# Mutations in a minibinder against a putative Entamoeba thiamine pyrophosphokinase

The target is a putative thiamine pyrophosphokinase from Entamoeba: MNGPYAIIFTGGHYDDHPDASQFYQSLIDSSSFFICADSGADHASELKRTPLFIVGDMDSVSQETIKHFKNVKQIQFRCDKDYTDTEIAISKCIDEGYKNIVLCGAIGTRFDHSLSNVLSLIRLKNEGVEAKIINYYEEIFVAKPYTEIEGKQGWTISFLPLTSSVTNVTISGCQYSLSSSNLQFGYSLTVSNVITSPKAVFTFDEGEVIVVITRPNGVA

The starting binder is: SKKHRKFFRDFLKNYRKYADPKEFMKYLEELQDMLKESDDSPQEFYEEFMEEANDFLEKNPELRRDELLMFLVNLVAVFFVLLIRAS

Here is the predicted structure of the unmutated complex.
């Protein structure tokens, strides 16, 4: 991400690994604009970090969190049932001028919501907004035609096409490499690959690709 | 299972219905309910889906260029990758 980013805590799962709390604290510290959607405010309360705004109708937010953040401005937009609290939170960040957005807690047990959040990354890219889903164990983003990943040696990486093909793909710095090859449905070399170098590089000409990077078990 | 595979085959055969996002989200909700009720792991469901999708594309090779079908099958694959990682 080039430039300042807004960070949104949404209502999915947050990992309770001993190092996860400090991970989210550091993400907030490096951000320029911190807001919560829905029960994402519960996680902010657990971290003792006060958001600038809370988006949603507070139905899923604990009474303890409501009391904790009683002085925090709340945003509700109910002109249409088609807007989720996450979508409203994203719109607020865009209205504040942010071109870079980090979504935390965007993956959870409501997998229709999780998938909707992943699809939002593509819509935002097409609107000129770079967005990533970042949790302690995972990072999800839309690949650029030149995508570079640093400092994740030993992590799992999957390249998930969304178009019928992805052309002229090169993968380097991973256990399974590709050189100038097309990706099609069912091509197993791009799922659950392993980063083996300090820098991994993914390039392509045409297509849409979701990148999913996962922290290995037992590695902090 | 035969029930899970039929569920996937019906999706593949009727994929044009799922150009409507509401229908696709209903399908995913049903899939999630089946996962909750089953002793099979998300990985086992993913493998069955991939087998059924590959079989369908082998029998209908022209559909490998159909952007709606390929978007939908790829999106279901993303759904499973996310689900497996959450477990």
């Amino acid at each position: 991400m080039n430039g300042p980013y807004a960070i949104i805590f949404t209502g999915g799962h947050y990992d309770d690994h001993p190092d996860a709390s400090q991970f989210y604290q550091s993400l907030i510290d490096s951000s320029s604009f911190f807001i919560c959607a829905d029960s994402g405010a519960d996680h902010a309360s657990e971290l003792k970090r006060t958001p600038l705004f809370i988006v949603g109708d507070m139905d899923s937010v604990s009474q303890e969190t409501i009391k904790h953040f009683k002085n925090v401005k709340q945003i509700q937009f109910r002109c249409d049932k088609d807007y989720t609290d996450t979508e409203i939170a994203i719109s607020k960040c865009i209205d504040e001028g942010y071109k870079n957005i980090v979504l935390c807690g965007a993956i959870g047990t409501r997998f229709d919501h999780s998938l909707s959040n992943v699809l939002s990354l593509i819509r935002l890219k097409n609107e000129g907004v770079e967005a990533k889903i970042i949790n302690y164990y995972e990072e999800i983003f839309v690949a650029k035609p030149y995508t570079e990943i640093e400092g994740k040696q030993g992590w799992t990486i999957s390249f998930l096409p969304l178009t019928s093909s992805v052309t002229n793909v090169t993968i380097s710095g991973c256990q399974y490499s590709l050189s100038s090859s097309n990706l099609q449905f069912g091509y197993s070399l791009t799922v659950s690959n392993v980063i083996t170098s300090p820098k991994a590089v993914f390039t392509f000409d045409e297509g849409e690709v979701i990148v999913v990077i996962t922290r290995p078990n037992g590695v902090a | 299972s035969k029930k899970h595979r039929k569920f996937f085959r019906d999706f593949l055969k009727n994929y044009r219905k799922y150009a409507d996002p509401k229908e696709f989200m209903k399908y995913l909700e049903e899939l999630q309910d089946m996962l909750k009720e089953s002793d099979d792991s998300p990985q086992e469901f993913y493998e069955e889906f991939m087998e059924e999708a590959n079989d369908f594309l082998e029998k209908n090779p022209e559909l490998r260029r159909d952007e709606l079908l390929m978007f939908l099958v790829n999106l279901v694959a993303v759904f499973f990758v996310l689900l497996i990682r959450a477990s």

All structures and binding effects are computed rather than measured, and may be mistaken.

## Step 1: M50E

The prediction places M50E above the starting design. Methionine and glutamate both lie against target F185 from helix 3, the glutamate presumably through its methylene groups. Binder F49 joins that ring while L57 and M70 leave it, so the gain may reflect local repacking. This variant becomes the reference, the best design so far, on which further mutations are made.

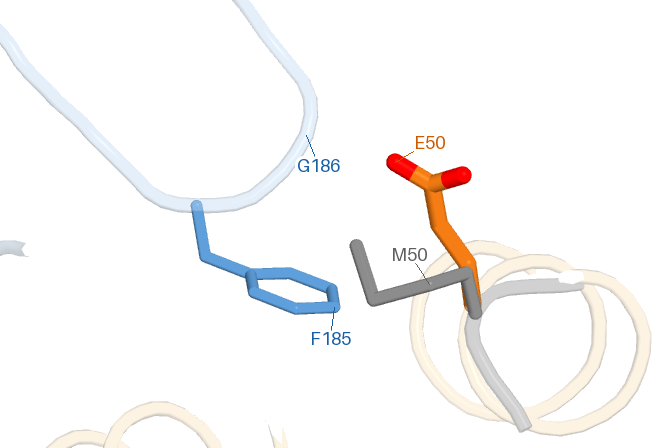
M50E beside target F185 and G186, with the old side chain gray, the new one orange and target residues blue. In every panel, a dashed line is a polar contact in that particular model; the text goes by what most predictions agree on, which may be fewer bonds.

## Step 2: L82R and A86R

L82R with A86R probably leaves the binder holding the target far less tightly. In helix 5 of the reference, L82 meets target I107, F111 and S114, and A86 also meets F111. The variant cannot be placed reliably. Two long, charged side chains plausibly suit this largely nonpolar patch poorly.

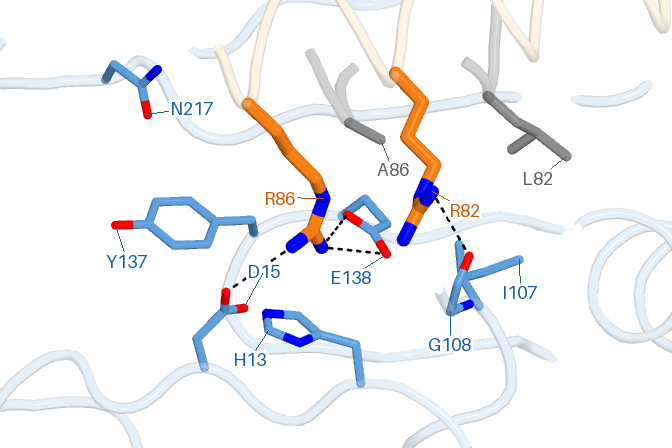
L82R and A86R near target I107, Y137 and E138.

## Step 3: R64W

Carrying R64W, the binder is predicted to bind far worse than the reference. The helix 4 arginine only grazes target S164 and F185, whereas tryptophan rests on target Q184 and F185. Binder N74, however, loses its hydrogen bond to the target T163 backbone, suggesting that the bulky ring is accommodated at a cost nearby.

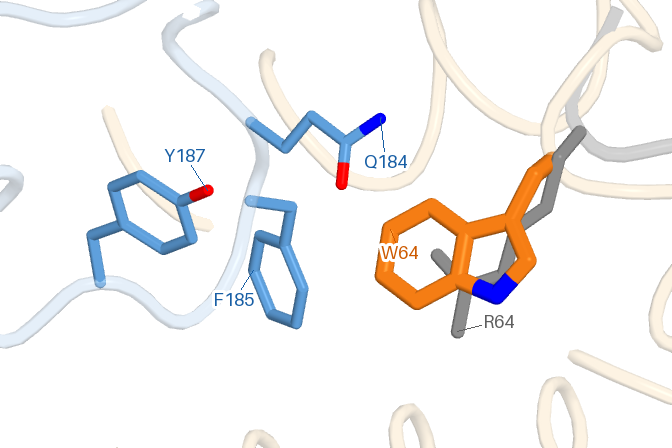
R64W beside target Q184, F185 and Y187.

## Step 4: R64S

For R64S, the predicted call is greatly reduced binding. Serine replaces an arginine that has little target contact, yet no dependable binding geometry emerges. Bulk alone therefore cannot explain both substitutions; the arginine may support the binder's own structure.

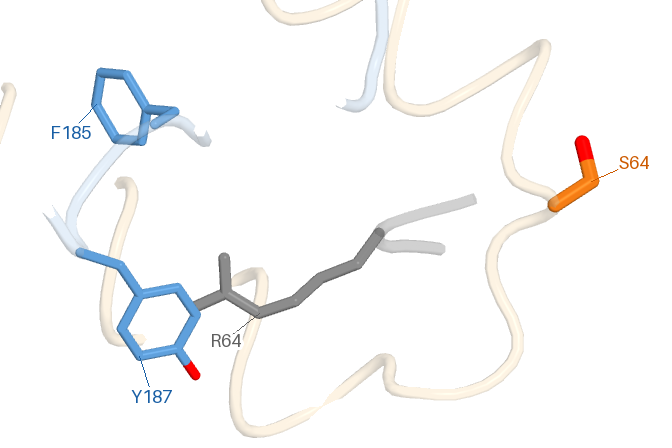
R64S overlaid on the reference pose, near target F185 and Y187.

## Step 5: M25Q, L75A and L83A

When M25Q, L75A and L83A are introduced, the modelled complex is about as tight as before, and the reference stands. Position 25 in helix 2 lets go of target D112 and S116. In helix 5, position 75 largely withdraws from target L115 and L119, while A83 still reaches target F111. These larger side chains seem dispensable, although opposing effects could cancel.

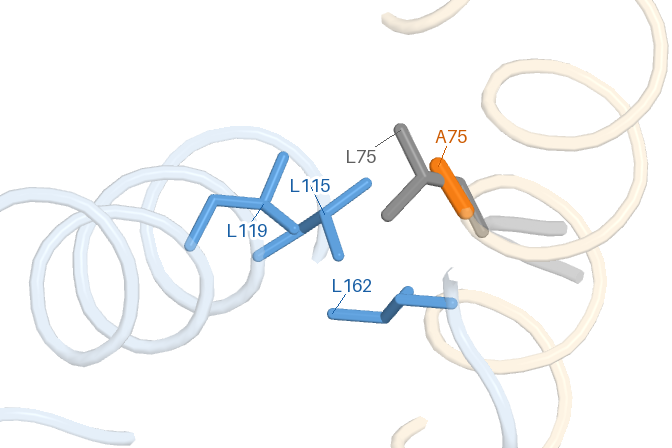
L75A opposite target L115, L119 and L162.

## Step 6: R64M and V78F

Modelling puts R64M with V78F far below the reference. M64 remains peripheral. Valine 78, in helix 5, contacts target L115 and L160, whereas phenylalanine spreads across target F111, V118, I140, L160 and V212, and binder N74 loses its hydrogen bond. The ring may crowd the helix, but losing R64 could itself explain the decline.

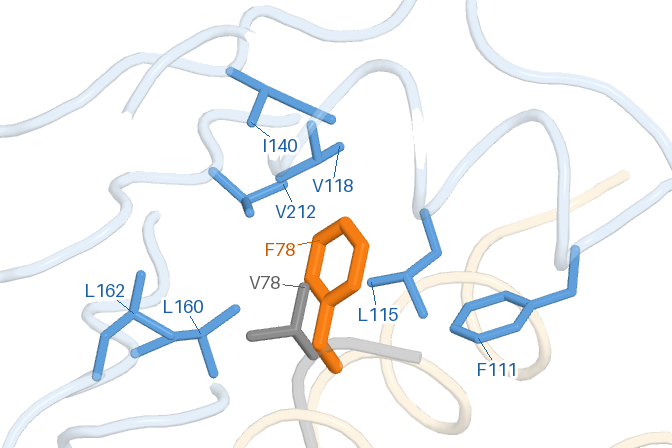
V78F among target F111, V118, I140, L160 and V212.

## Step 7: R65E and L75A

R65E with L75A is expected to tighten binding, and both enter the reference. Position 65 in helix 4 only skims target S164 with either charge. A75 gives up leucine's close contact with target L115 and L119. Binder F79 and L82 newly reach target D112 and V118, respectively, while R85 trades its salt bridge with target E138 for a hydrogen bond to target S158. Alanine may let helix 5 settle differently, though neither mutation is tested alone.

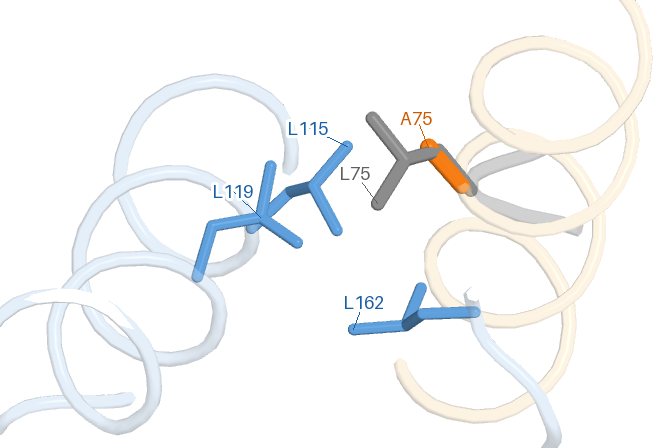
L75A beside target L115, L119 and L162.

## Step 8: A53V, L83A and R85K

With A53V, L83A and R85K, the binder is predicted to bind better, and all three are carried forward. V53 keeps alanine's contact with target F185 and offers more nonpolar surface, while A83 retains target F111. K85 preserves the contact with target V212 and the hydrogen bond to T214, but not that to S158. Binder Q32 shifts a hydrogen bond from target D112 to the T109 backbone. The individual contributions cannot be separated.

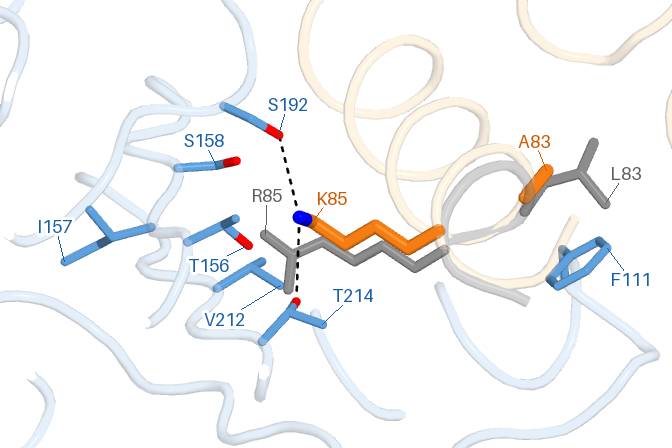
R85K and L83A with target F111, S158, V212 and T214.

## Step 9: V73M, N74F and K85L

The computed effect of V73M, N74F and K85L is a large loss of binding. The binder shifts, and position 73 moves from target F185 to L115. Neither F74 nor L85 holds a lasting contact. Their nonpolar side chains cannot replace the hydrogen bonds to target T163 and T214, which may keep helix 5 in register.

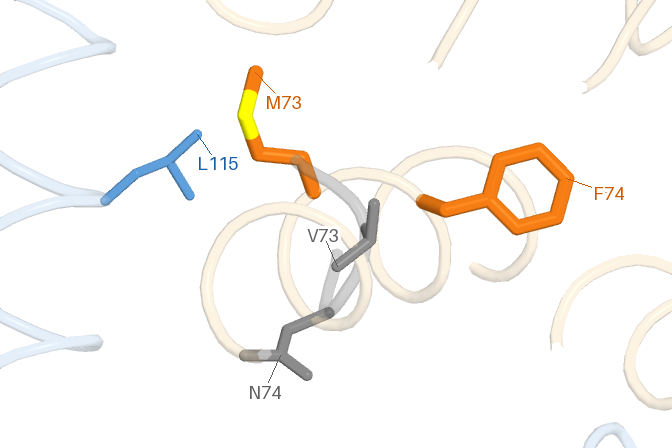
N74F and V73M near target L115, with the old binder overlaid on the new pose.

## Step 10: L28H and E29K

Introducing L28H and E29K makes the predicted complex much weaker, with no trustworthy placement. In the reference, L28 lies against target D112 and L115, and E29 brushes target R110 and D112. A polar histidine may spoil the leucine contact, or lysine may be repelled by that arginine.

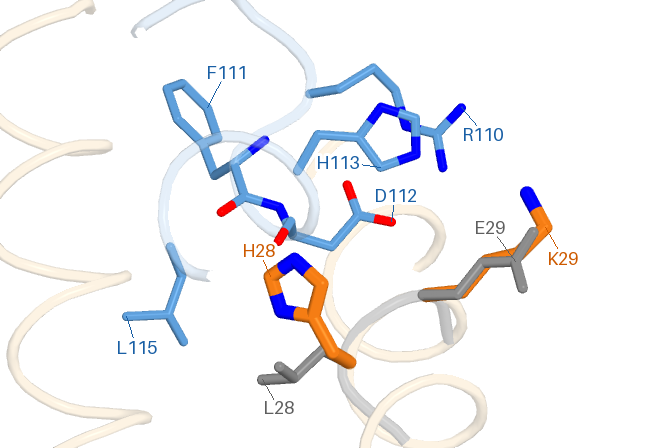
L28H and E29K overlaid on the reference pose, near target R110, D112 and L115.

## Step 11: M25S, E29K and E50T

The calculation ranks M25S, E29K and E50T together far below the reference. S25 replaces methionine's packing with a hydrogen bond to target D112, T50 stays on target F185, and K29 has no stable partner. Binder L28 loses target L115, and Q32 loses packing against target R110 and D112. Helix 2 may sit less well, though the recurring E29K is never isolated.

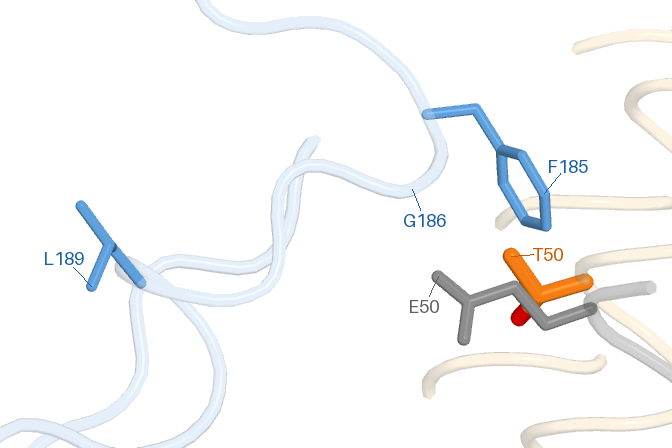
E50T beside target F185, G186 and L189.

## Step 12: V73M and F79L

V73M with F79L probably loosens binding greatly. M73 keeps valine's contact with target F185. Position 79 retains target F111 but exchanges D112 for L115, and binder L28 loses both of the latter. An aromatic partner for target F111 may matter, as may a compact residue at 73.

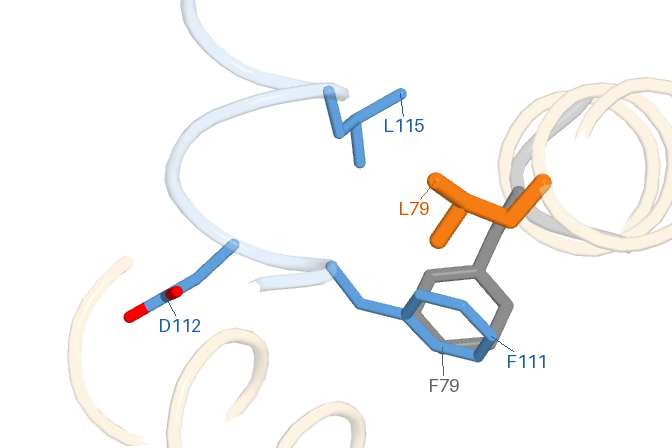
F79L among target F111, D112 and L115.

## Step 13: Q32E and A75L

Bearing Q32E and A75L, the binder is modelled as binding far worse. Glutamine 32 hydrogen-bonds to the backbone of target T109 and F111, whereas glutamate scarcely reaches F111. Its inability to donate a hydrogen bond, and its charge near target D112, are plausible causes. The restored L75 regains target L119, but binder N74 loses its hydrogen bond.

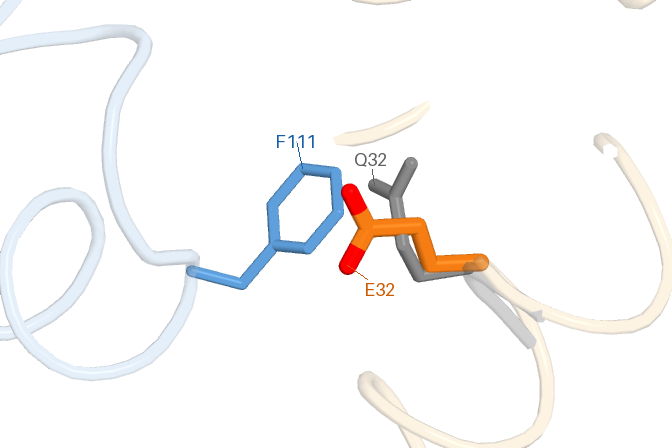
Q32E near target F111, with the old binder overlaid on the new pose.

## Step 14: E65N and A75I

For E65N with A75I, the prediction is sharply reduced binding. Position 65 remains at the margin of target S164. Isoleucine engages target L115 and L119 more fully than alanine, yet binder Q32 loses its hydrogen bond to target F111. Added bulk may disturb the seating of helix 2, although the lost charge at 65 could contribute.

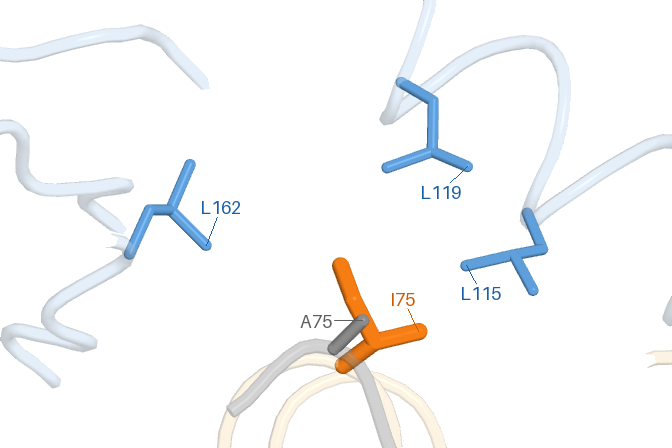
A75I opposite target L115, L119 and L162.

## Step 15: E67S, A75V and F79Q

When E67S, A75V and F79Q are combined, the computed complex is far weaker and its geometry uncertain. In the reference, E67 hydrogen-bonds to the side chain and backbone of target S164, and F79 lies on target F111 and D112. Serine may be too short, glutamine too polar, or valine too large beside the target leucines.

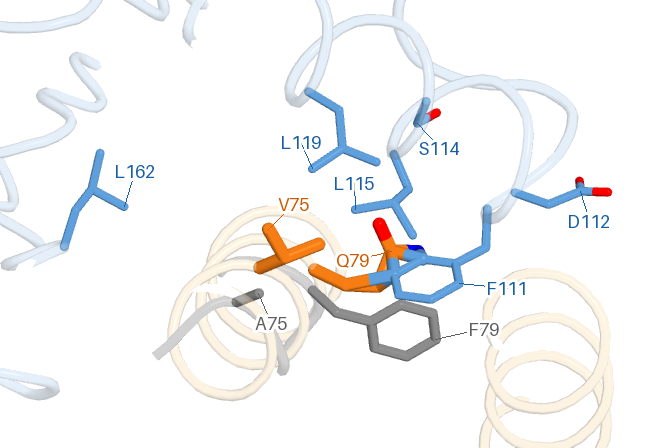
F79Q and A75V near target F111, D112, L115 and L119.

## Step 16: A75F and V78W

The prediction sets A75F with V78W far below the reference and yields no reliable arrangement. The small A75 and V78 face target L115, L119, L160 and L162. Two aromatic rings match this nonpolar chemistry but probably exceed the available space.

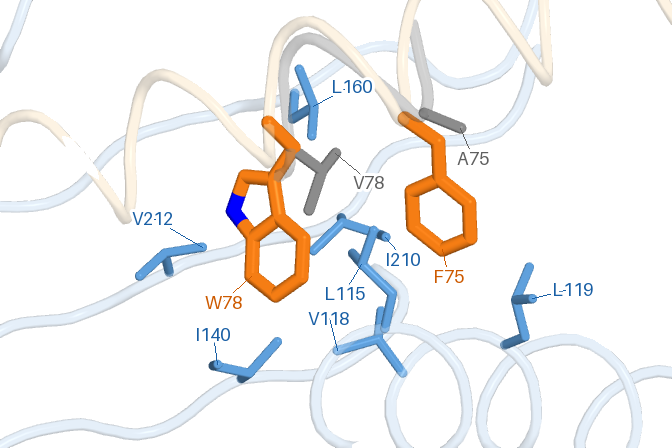
V78W and A75F among target L115, V118, L119 and L160.

## Step 17: V78M

V78M alone is expected to leave binding much looser. Methionine keeps target L160 but abandons L115 for V118 and I210. The binder shifts, and its L28 leaves target D112 and L115. As with phenylalanine and tryptophan, the likely problem is size.

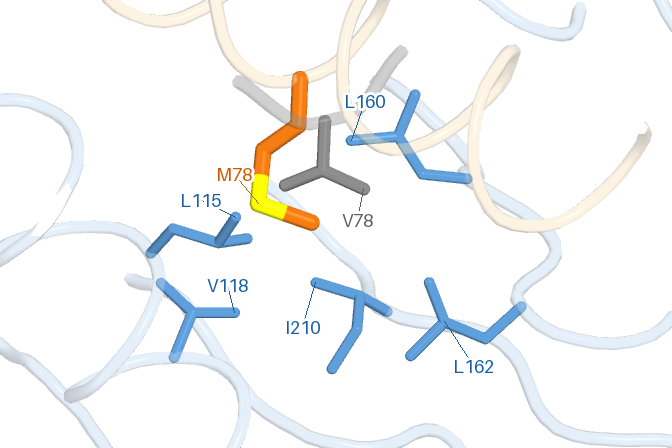
V78M beside target L115, V118, L160 and I210.

## Step 18: N74L

Carrying N74L, the binder is predicted to bind far worse. Asparagine contacts target P161 and L162 and hydrogen-bonds to the T163 backbone. Leucine, similar in shape, touches target L160 and L162 without that bond, and the binder moves. This supports a role for the amide as a polar anchor.

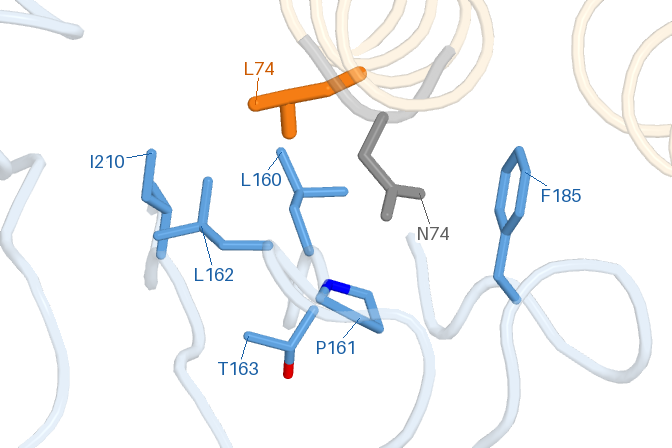
N74L beside target L160, P161, L162 and T163.

## The final design and the target's preferences

The best design is that of step 8, which carries M50E, A53V, R65E, L75A, L83A and R85K. Its interface is modelled with confidence, and it is predicted to bind far better than the start.

Its sequence is: SKKHRKFFRDFLKNYRKYADPKEFMKYLEELQDMLKESDDSPQEFYEEFEEEVNDFLEKNPELREDELLMFLVNAVAVFFVLAIKAS

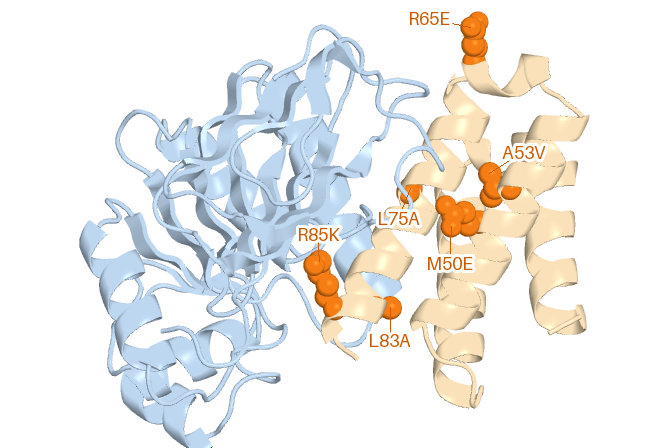
The final complex, with the target pale blue, the binder pale orange and side chains that differ from the start as orange spheres.

The predictions favor a binder whose helix 5 presents small nonpolar side chains, A75 and V78, to the target's leucine-rich surface, with F79, A83 and A86 around target F111. Polar anchors flank this core: binder Q32 bonds to the backbone of target T109 and F111, E67 to target S164, N74 to the target T163 backbone, and K85 to target T214. Binder F49, E50, V53 and V73 surround target F185, and L28 meets target L115.

The predictions disfavor enlarging binder V78, making N74 nonpolar, or replacing R64 despite its slight contact. On the less direct evidence of combined mutations, they also disfavor bulk at 75, methionine at 73, loss of the ring at 79, lysine at 29, glutamate at 32, and arginines at 82 and 86.